Client: The target is a GCN5-related N-acetyltransferase from Methanolacinia: MTRDINFREVTEDDLEVMNSLVNDEDIARFLDLIPPVPMSKTIDFWEFAVSRGAMWWAILIGNDVIGSVGVVPEDPDGKMSHVGVMFVYLLKDHRGLGYGGIAIDHALFMADVSGLKRIECLAAEGNSRAIALYLEKGFLIEGVKKGAFYDGEKYSDVIMMAKIL

The starting design is an 89-residue minibinder: MPPIDRGTNLELAELAAAIVFEYVKVLMGEKAAKRNAKKVKERLERMIARGEPVVNNVRSLVKGAVKVIPEEEAKKLEKEFDRLAKKVE

The predicted pose of the binder on its target:
Amino acid sequence: MTRDINFREVTEDDLEVMNSLVNDEDIARFLDLIPPVPMSKTIDFWEFAVSRGAMWWAILIGNDVIGSVGVVPEDPDGKMSHVGVMFVYLLKDHRGLGYGGIAIDHALFMADVSGLKRIECLAAEGNSRAIALYLEKGFLIEGVKKGAFYDGEKYSDVIMMAKIL
Amino acid sequence: MPPIDRGTNLELAELAAAIVFEYVKVLMGEKAAKRNAKKVKERLERMIARGEPVVNNVRSLVKGAVKVIPEEEAKKLEKEFDRLAKKVE
């Protein structure tokens, strides 16, 4: 297993690269996004993430961005202020090599550092690799959002998962 | 509730900073390591000021960090954690 993976905090200058990741067909098929995803949508997400104090990283091998991982805290003024929502995705050619597990471990560690106590994630029903990986990392399935995704042809479910830190 | 051992919990907050520094240095570099070590120390110090023990927070950080940091450094941090945890548990 290679150990040259690293993480870099996403800044405004990275948003074009981040937009290109979610426009990748093999990434987008598992996300609540339908390409082409306009740059304005990526900017809107970034502004929201900043407003919540999100931790958002590019995943790198050397200088090459191979994916992204992040944790977006819930509203700090509500009953869910201890909760964060995690996302992770990798370019297809970098999957199945252990990098996803390292990225999830990093997100969970940094969430713990920040004081979050519950981490939630969503997985498209067909993303069996991600679901299996979340289970391995100690996430539990808490429910199914029936028919929550519509891709223009068919409806599919979204799996609700969480880990208590 | 009995008052916590403030001195030992402050040593645990310092250890947390060292753990986070080593972990973040490996994955994100020294600049990010310094910033995040300071943040975790300050958060744990605020908990201690409120009378909250931090031993379980530091235990969790040790468990996560040993997966990533060099074995020699991990052994040093684990040994120091064990020593401090004994004083408060």
């Amino acid at each position: 297993m290679t150990r040259d993976i690293n993480f870099r905090e996403v800044t405004e200058d990275d948003l074009e690269v981040m937009n290109s990741l979610v426009n990748d067909e093999d990434i987008a098929r598992f996300l609540d996004l339908i390409p082409p995803v306009p740059m304005s949508k990526t900017i809107d997400f970034w502004e929201f993430a900043v407003s919540r104090g999100a931790m958002w990283w590019a995943i790198l091998i050397g200088n090459d961005v191979i994916g992204s991982v992040g944790v977006v805290p819930e509203d700090p003024d509500g009953k869910m202020s201890h909760v964060g929502v995690m996302f992770v995705y990798l370019l297809k050619d970098h999957r199945g090599l252990g990098y996803g597990g390292i990225a999830i471990d990093h997100a969970l560690f940094m969430a713990d550092v920040s004081g979050l106590k519950r981490i939630e994630c969503l997985a498209a029903e067909g993303n069996s690799r991600a679901i299996a990986l979340y289970l391995e990392k100690g996430f539990l399935i808490e429910g199914v959002k029936k028919g929550a995704f519509y891709d223009g042809e068919k409806y599919s479910d979204v799996i609700m998962m969480a880990k208590i830190l | 509730m009995p008052p916590i051992d403030r001195g030992t919990n402050l040593e645990l907050a310092e250890l947390a900073a060292a753990i986070v520094f080593e972990y973040v240095k490996v994955l994100m570099g020294e600049k990010a390591a310094k910033r995040n070590a300071k943040k975790v120390k300050e958060r744990l110090e605020r908990m201690i000021a409120r009378g909250e023990p931090v031993v379980n927070n530091v235990r969790s950080l040790v468990k996560g960090a040993v997966k990533v940091i060099p074995e020699e450094e991990a052994k040093k941090l684990e040994k120091e954690f064990d020593r401090l945890a004994k004083k408060v548990e």

Where do they meet?

Consultant: Every structure and outcome here is computed, and nothing is measured. The site centers on a target helix bearing His106, Phe109, Met110, Asp112 and Val113, beside strand residues Phe7, Glu9 and Trp57. The binder meets it with Val20, Tyr23, Val24, Leu27 and Met28 on helix 1; Arg35, Asn36, Val40 and Arg43 on helix 2; and Ser60, Leu61 and Ala65 on helix 3. Each trial mutates the best design so far, the incumbent.

Client: What does Val40Phe + Ala65Val do?

Consultant: Predicted affinity falls sharply. Val40 rests against target Val113 and Ala65 against target Phe109, and with both enlarged, no reliable binding arrangement emerges. Crowding is a plausible cause.

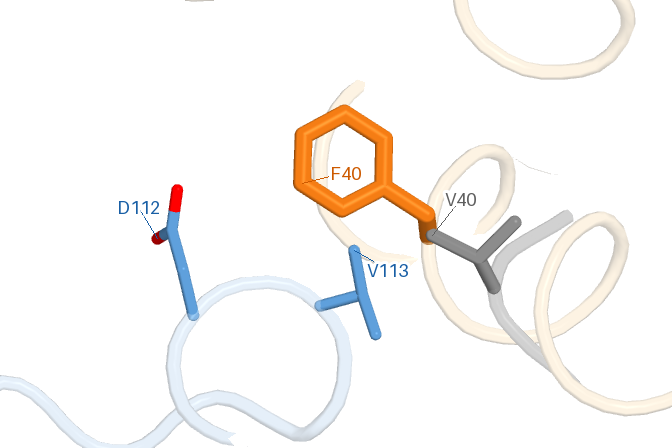
Val40Phe near target Asp112 and Val113, with the old side chain gray, the new one orange and target residues blue. The close-ups each come from a single predicted structure, whose polar contacts are dashed; the text goes by what most predictions agree on, which may be fewer bonds.

Client: And Met28Leu + Arg43Val?

Consultant: It is strongly disfavored by the calculation. Met28 touches target Phe7, Glu9, Trp57 and His106, while Arg43 hydrogen-bonds to the target backbone at Asp112 and Val113. A valine side chain cannot make those bonds, which may be partly why the variant has no dependable placement.

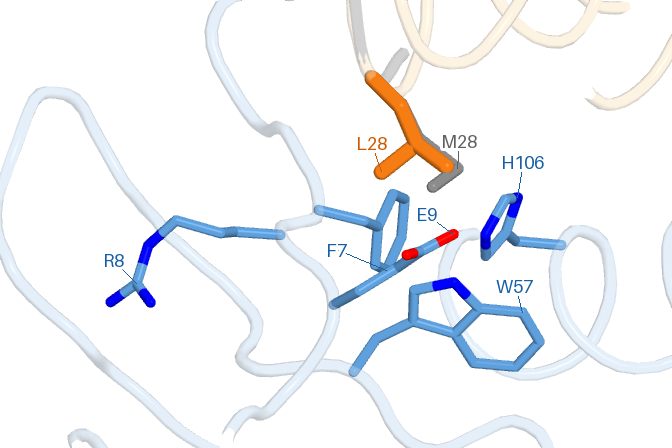
Met28Leu overlaid on the earlier pose, near target Phe7, Trp57 and His106.

Client: How about Val20Met + Tyr23Ser + Asn36Phe?

Consultant: It comes out far behind in the prediction, without a convincing complex. Serine removes the ring lying against target His106 and Phe109. The other mutations add bulk where Val20 meets target Phe109 and Val113 and Asn36 meets target Met110. Any could be responsible.

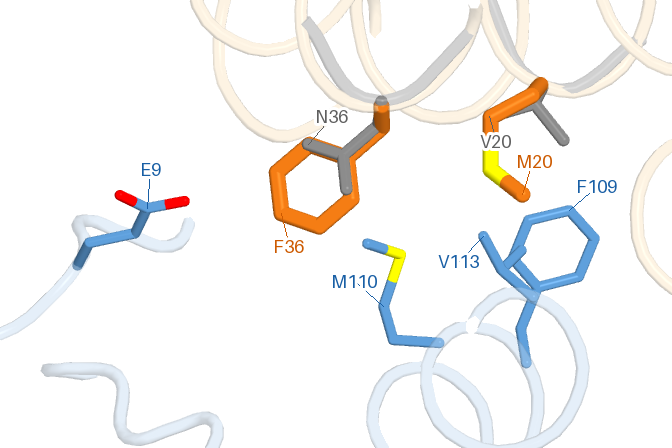
Asn36Phe and Val20Met overlaid on the earlier pose, near target Phe109, Met110 and Val113.

Client: Tyr23Arg + Ser60Ile?

Consultant: That is predicted to bind more weakly. Arg23 still reaches target Phe109 but loses tyrosine's hydrogen bond to target His106, and Ile60 cannot replace serine's bond to target Asp112. Binder Arg43 also ends up near the like-charged target Lys117.

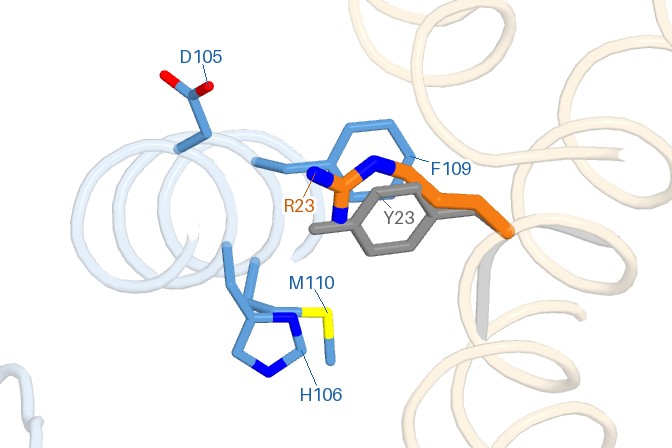
Tyr23Arg beside target His106 and Phe109.

Client: What about Asn57Asp + Ala65Phe?

Consultant: It is predicted to be highly deleterious, and the binder's position becomes uncertain. Binder Asn57 only grazes target Lys117, whereas Ala65 sits against target Phe109. A ring may not fit there, though the added charge could also matter.

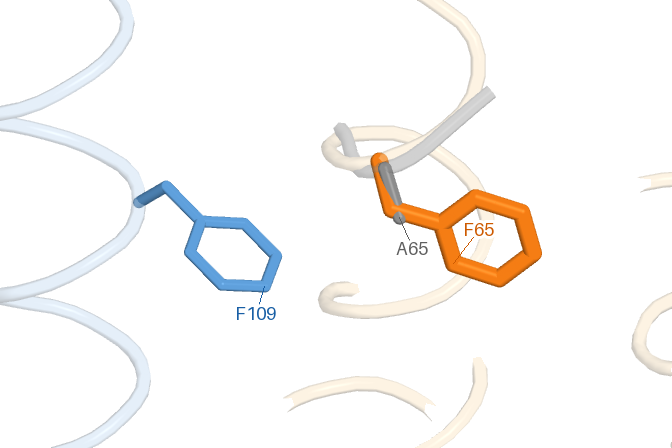
Ala65Phe beside target Phe109.

Client: Met28Tyr + Ser60Ala?

Consultant: Predicted affinity falls steeply. Tyr28 gains hydrogen bonds to target Trp57 and His106, but neighboring Leu27 loses its packing and its backbone hydrogen bond with target Phe7. Ala60 also gives up the bond to target Asp112. These losses apparently outweigh the gains.

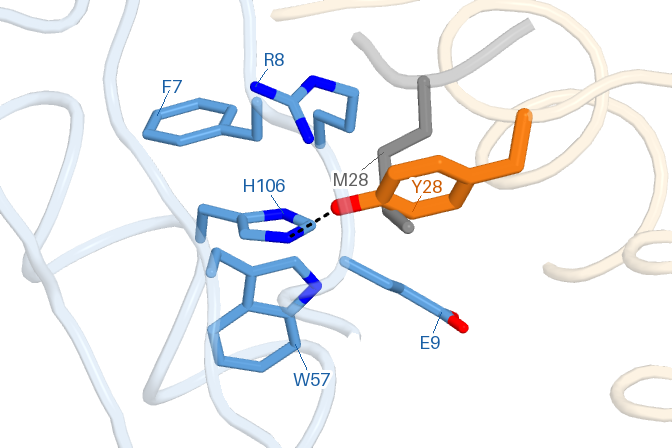
Met28Tyr among target Phe7, Trp57 and His106.

Client: What happens with Asn36Gly + Lys67Tyr?

Consultant: The calculation strongly disfavors it. Position 36 leaves target Met110, and the binder docks differently, with Tyr67 against target Glu125, Val144, Asp157 and Ile159. Those contacts belong to another arrangement, so they do not reinforce the original one.

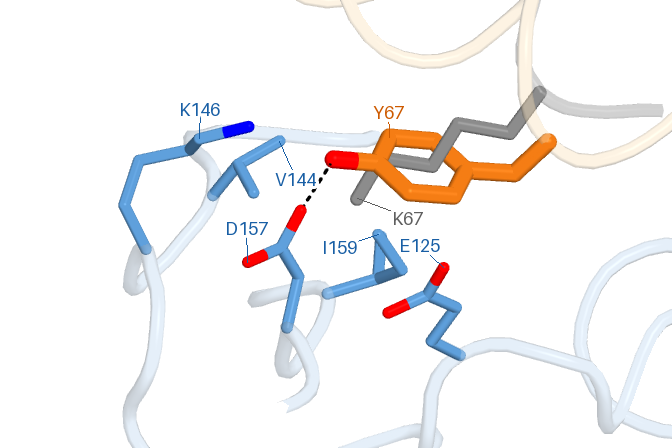
Lys67Tyr near target Glu125, Val144, Asp157 and Ile159, with the old binder overlaid on the new pose.

Client: Val24Trp + Leu27Ser + Met28Trp?

Consultant: This is predicted to bind far more weakly, with no trustworthy docking. Val24 touches target Met110, while Leu27 and Met28 share target Phe7 and His106. Two tryptophans may overfill that patch, and serine removes leucine's nonpolar surface.

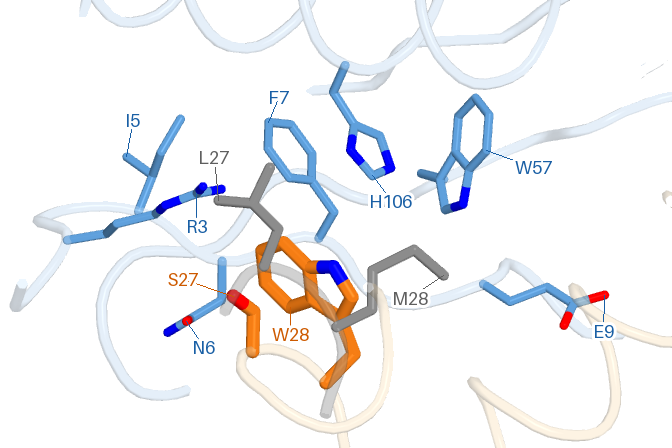
Met28Trp and Leu27Ser near target Phe7, Trp57 and His106.

Client: And Val20Ala + Leu61Met?

Consultant: It comes out behind in the prediction. Ala20 loses valine's hold on target Phe109 and Val113, while Met61 keeps both. Position 61 and binder Arg43 lose contact with target Asp112. Thinner hydrophobic packing may contribute.

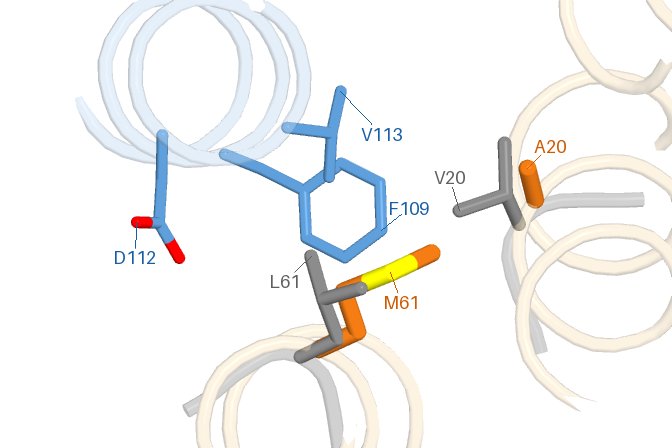
Leu61Met and Val20Ala beside target Phe109, Asp112 and Val113.

Client: Met28Ile + Val40Leu?

Consultant: Predicted affinity falls a long way, and no credible complex remains. Isoleucine branches near the backbone and may not reach between the target's aromatic rings as methionine does. Leucine may crowd target Val113, which Val40 already touches.

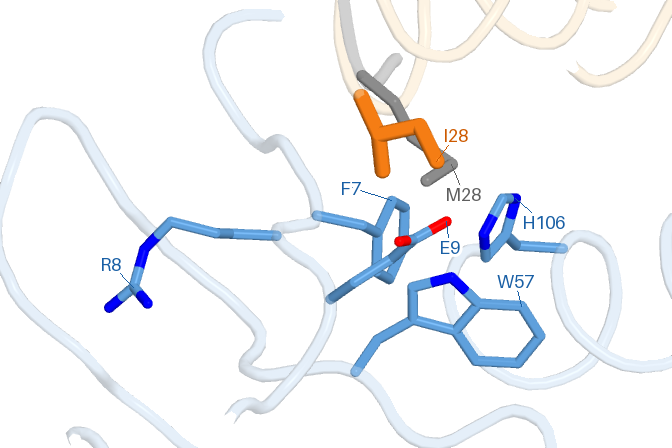
Met28Ile overlaid on the earlier pose, near target Phe7, Trp57 and His106.

Client: How does Met28Arg + Arg35Gly fare?

Consultant: It is predicted to be strongly deleterious, leaving the docking unresolved. Glycine removes the salt bridge to target Glu9 and may loosen helix 2, while arginine puts a long cation where methionine meets the target's rings.

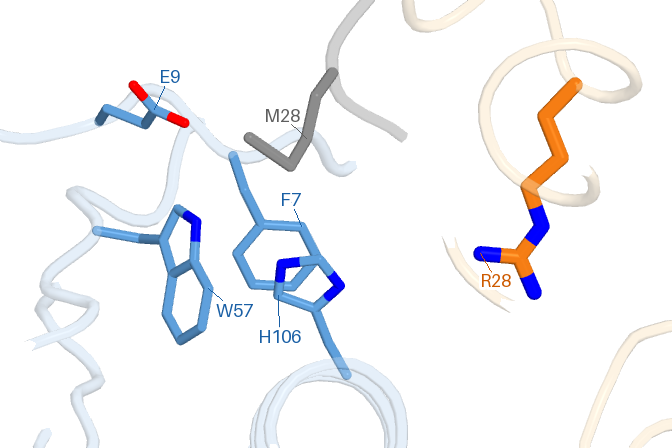
Met28Arg overlaid on the earlier pose, near target Glu9, Trp57 and His106.

Client: Tyr23Val + Ala65Phe?

Consultant: The pair lands far behind in the prediction and cannot be placed reliably. Both original residues touch target Phe109, and valine also lacks the hydroxyl for bonding to target His106. Ala65Phe is again suspect, but not isolated.

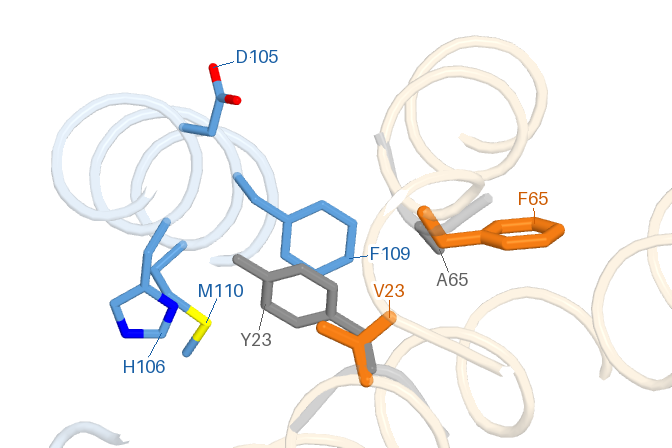
Tyr23Val and Ala65Phe overlaid on the earlier pose, near target His106 and Phe109.

Client: What about Val20Met + Leu27Arg + Ser60Thr?

Consultant: It is heavily disfavored by the calculation. Arg27 touches target Phe7 without the backbone bond, and Thr60 touches target Asp112 without serine's hydrogen bond. Met20 trades target Phe109 for Met110, perhaps displacing binder Val24 and Asn36, which both lose that contact.

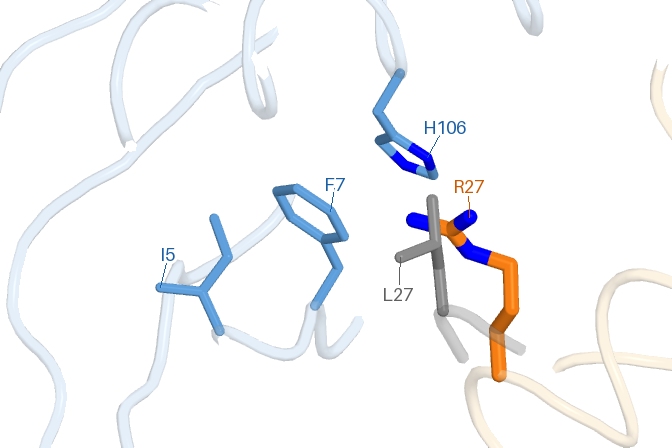
Leu27Arg near target Ile5, Phe7 and His106.

Client: Met28Glu + Arg35Lys?

Consultant: Predicted affinity rises, and this becomes the incumbent. Glu28 keeps the packing against target Phe7, Trp57 and His106 and hydrogen-bonds to the latter two. Lys35 preserves the salt bridge to target Glu9, though binder Leu61 slips off target Asp112. Tyr28 bonds to the same partners, so glutamate's advantage may lie in accepting bonds from the ring NH groups without dislodging binder Leu27. Lys35 could share the credit.

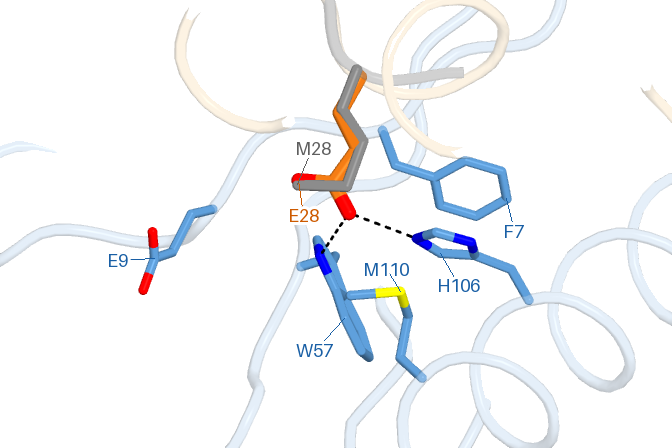
Met28Glu among target Phe7, Trp57 and His106.

Client: And Leu27Met + Leu61Met + Asp82Glu?

Consultant: It is predicted to bind more tightly, so all three mutations join the incumbent. Met27 keeps leucine's contacts and also reaches target Arg3, while binder Tyr23 gains target Met110. However, Met61 and Val20 lose target Phe109, and Arg43 loses target Asp112 and Gly115. Glu82, on helix 4, makes no lasting contact. This mixed exchange does not fully explain the gain.

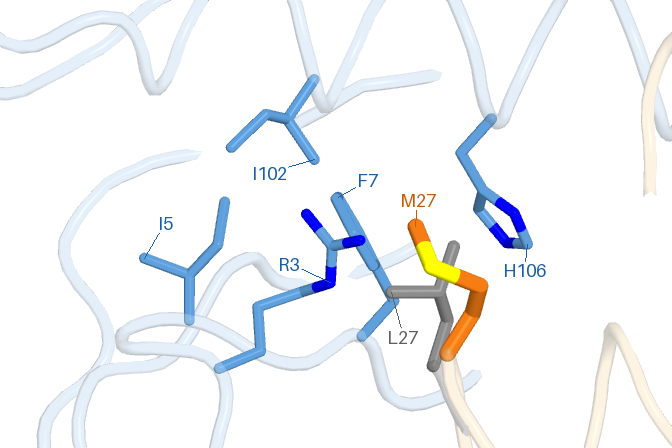
Leu27Met near target Arg3, Phe7 and His106.

Client: Val20Ile + Glu28Phe?

Consultant: Predicted affinity falls sharply, with no well-defined complex. Phenylalanine cannot make glutamate's hydrogen bonds to target Trp57 and His106. That seems a likelier cause than Ile20's small enlargement beside target Val113.

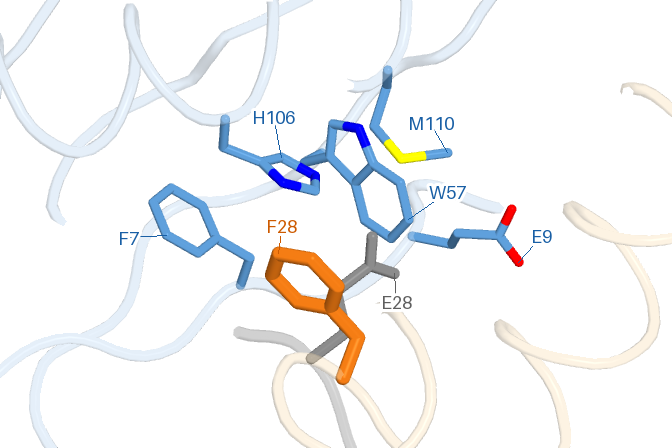
Glu28Phe among target Phe7, Trp57 and His106.

Client: How about Val20Ile + Met27Thr + Ala65Met?

Consultant: The calculation disfavors it. Ile20 picks up target Phe109, but Met65 only brushes that ring. The shorter Thr27 keeps the backbone bond yet loses packing against target Arg3 and Phe7, suggesting that reach matters here.

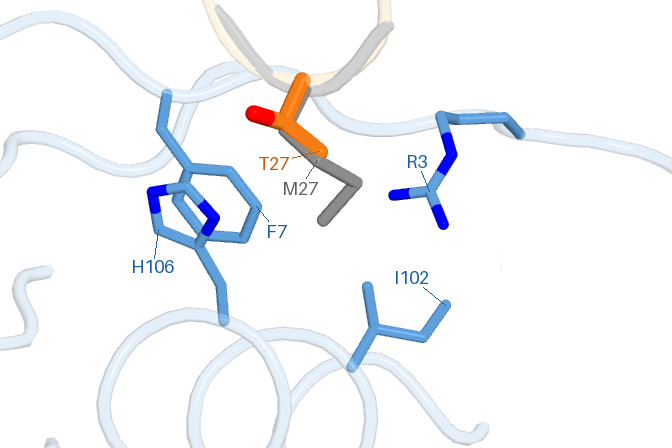
Met27Thr near target Arg3, Phe7 and His106.

Client: Ser60Tyr + Val68Leu?

Consultant: That is predicted to be deleterious. Tyr60 loses the hydrogen bond to target Asp112, perhaps because its hydroxyl sits too far out. Val68 only skims target Arg3, and Leu68 makes no consistent contact.

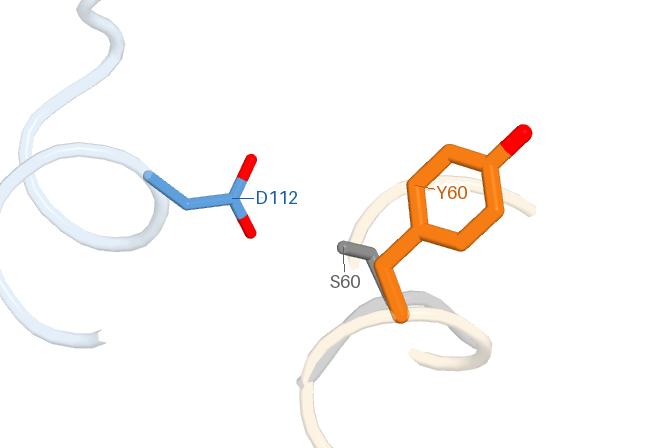
Ser60Tyr beside target Asp112.

Client: Which design is best overall?

Consultant: The one carrying Leu27Met + Met28Glu + Arg35Lys + Leu61Met + Asp82Glu, which comes out far ahead of the start in the prediction: MPPIDRGTNLELAELAAAIVFEYVKVMEGEKAAKKNAKKVKERLERMIARGEPVVNNVRSMVKGAVKVIPEEEAKKLEKEFERLAKKVE

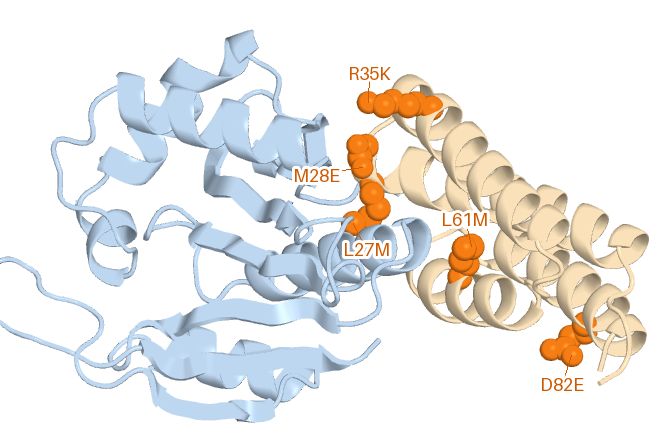
The final complex, with the target pale blue, the binder pale orange and side chains that differ from the start as orange spheres.

Client: So what does this target want from a binder?

Consultant: The predictions favor close nonpolar packing with well-placed hydrogen bonds. On helix 1, that means glutamate at 28 for target Trp57 and His106, a long nonpolar residue at 27 with its backbone bonded to target Phe7, and tyrosine at 23 across target His106, Phe109 and Met110.

Binder Val20, Val40 and Met61 cover target Val113, Val24 and Asn36 meet target Met110, and the small Ala65 fits against target Phe109. Around them, the favored design has a positive residue at 35 for target Glu9, Arg43 for the target backbone, and Ser60 for target Asp112.

Because the mutations always come in groups, rules for single positions are inferences. Still, the predictions argue against adding bulk at 24, 40 or 65, replacing Tyr23 or Ser60, and putting aromatic, branched nonpolar or positive side chains at 28.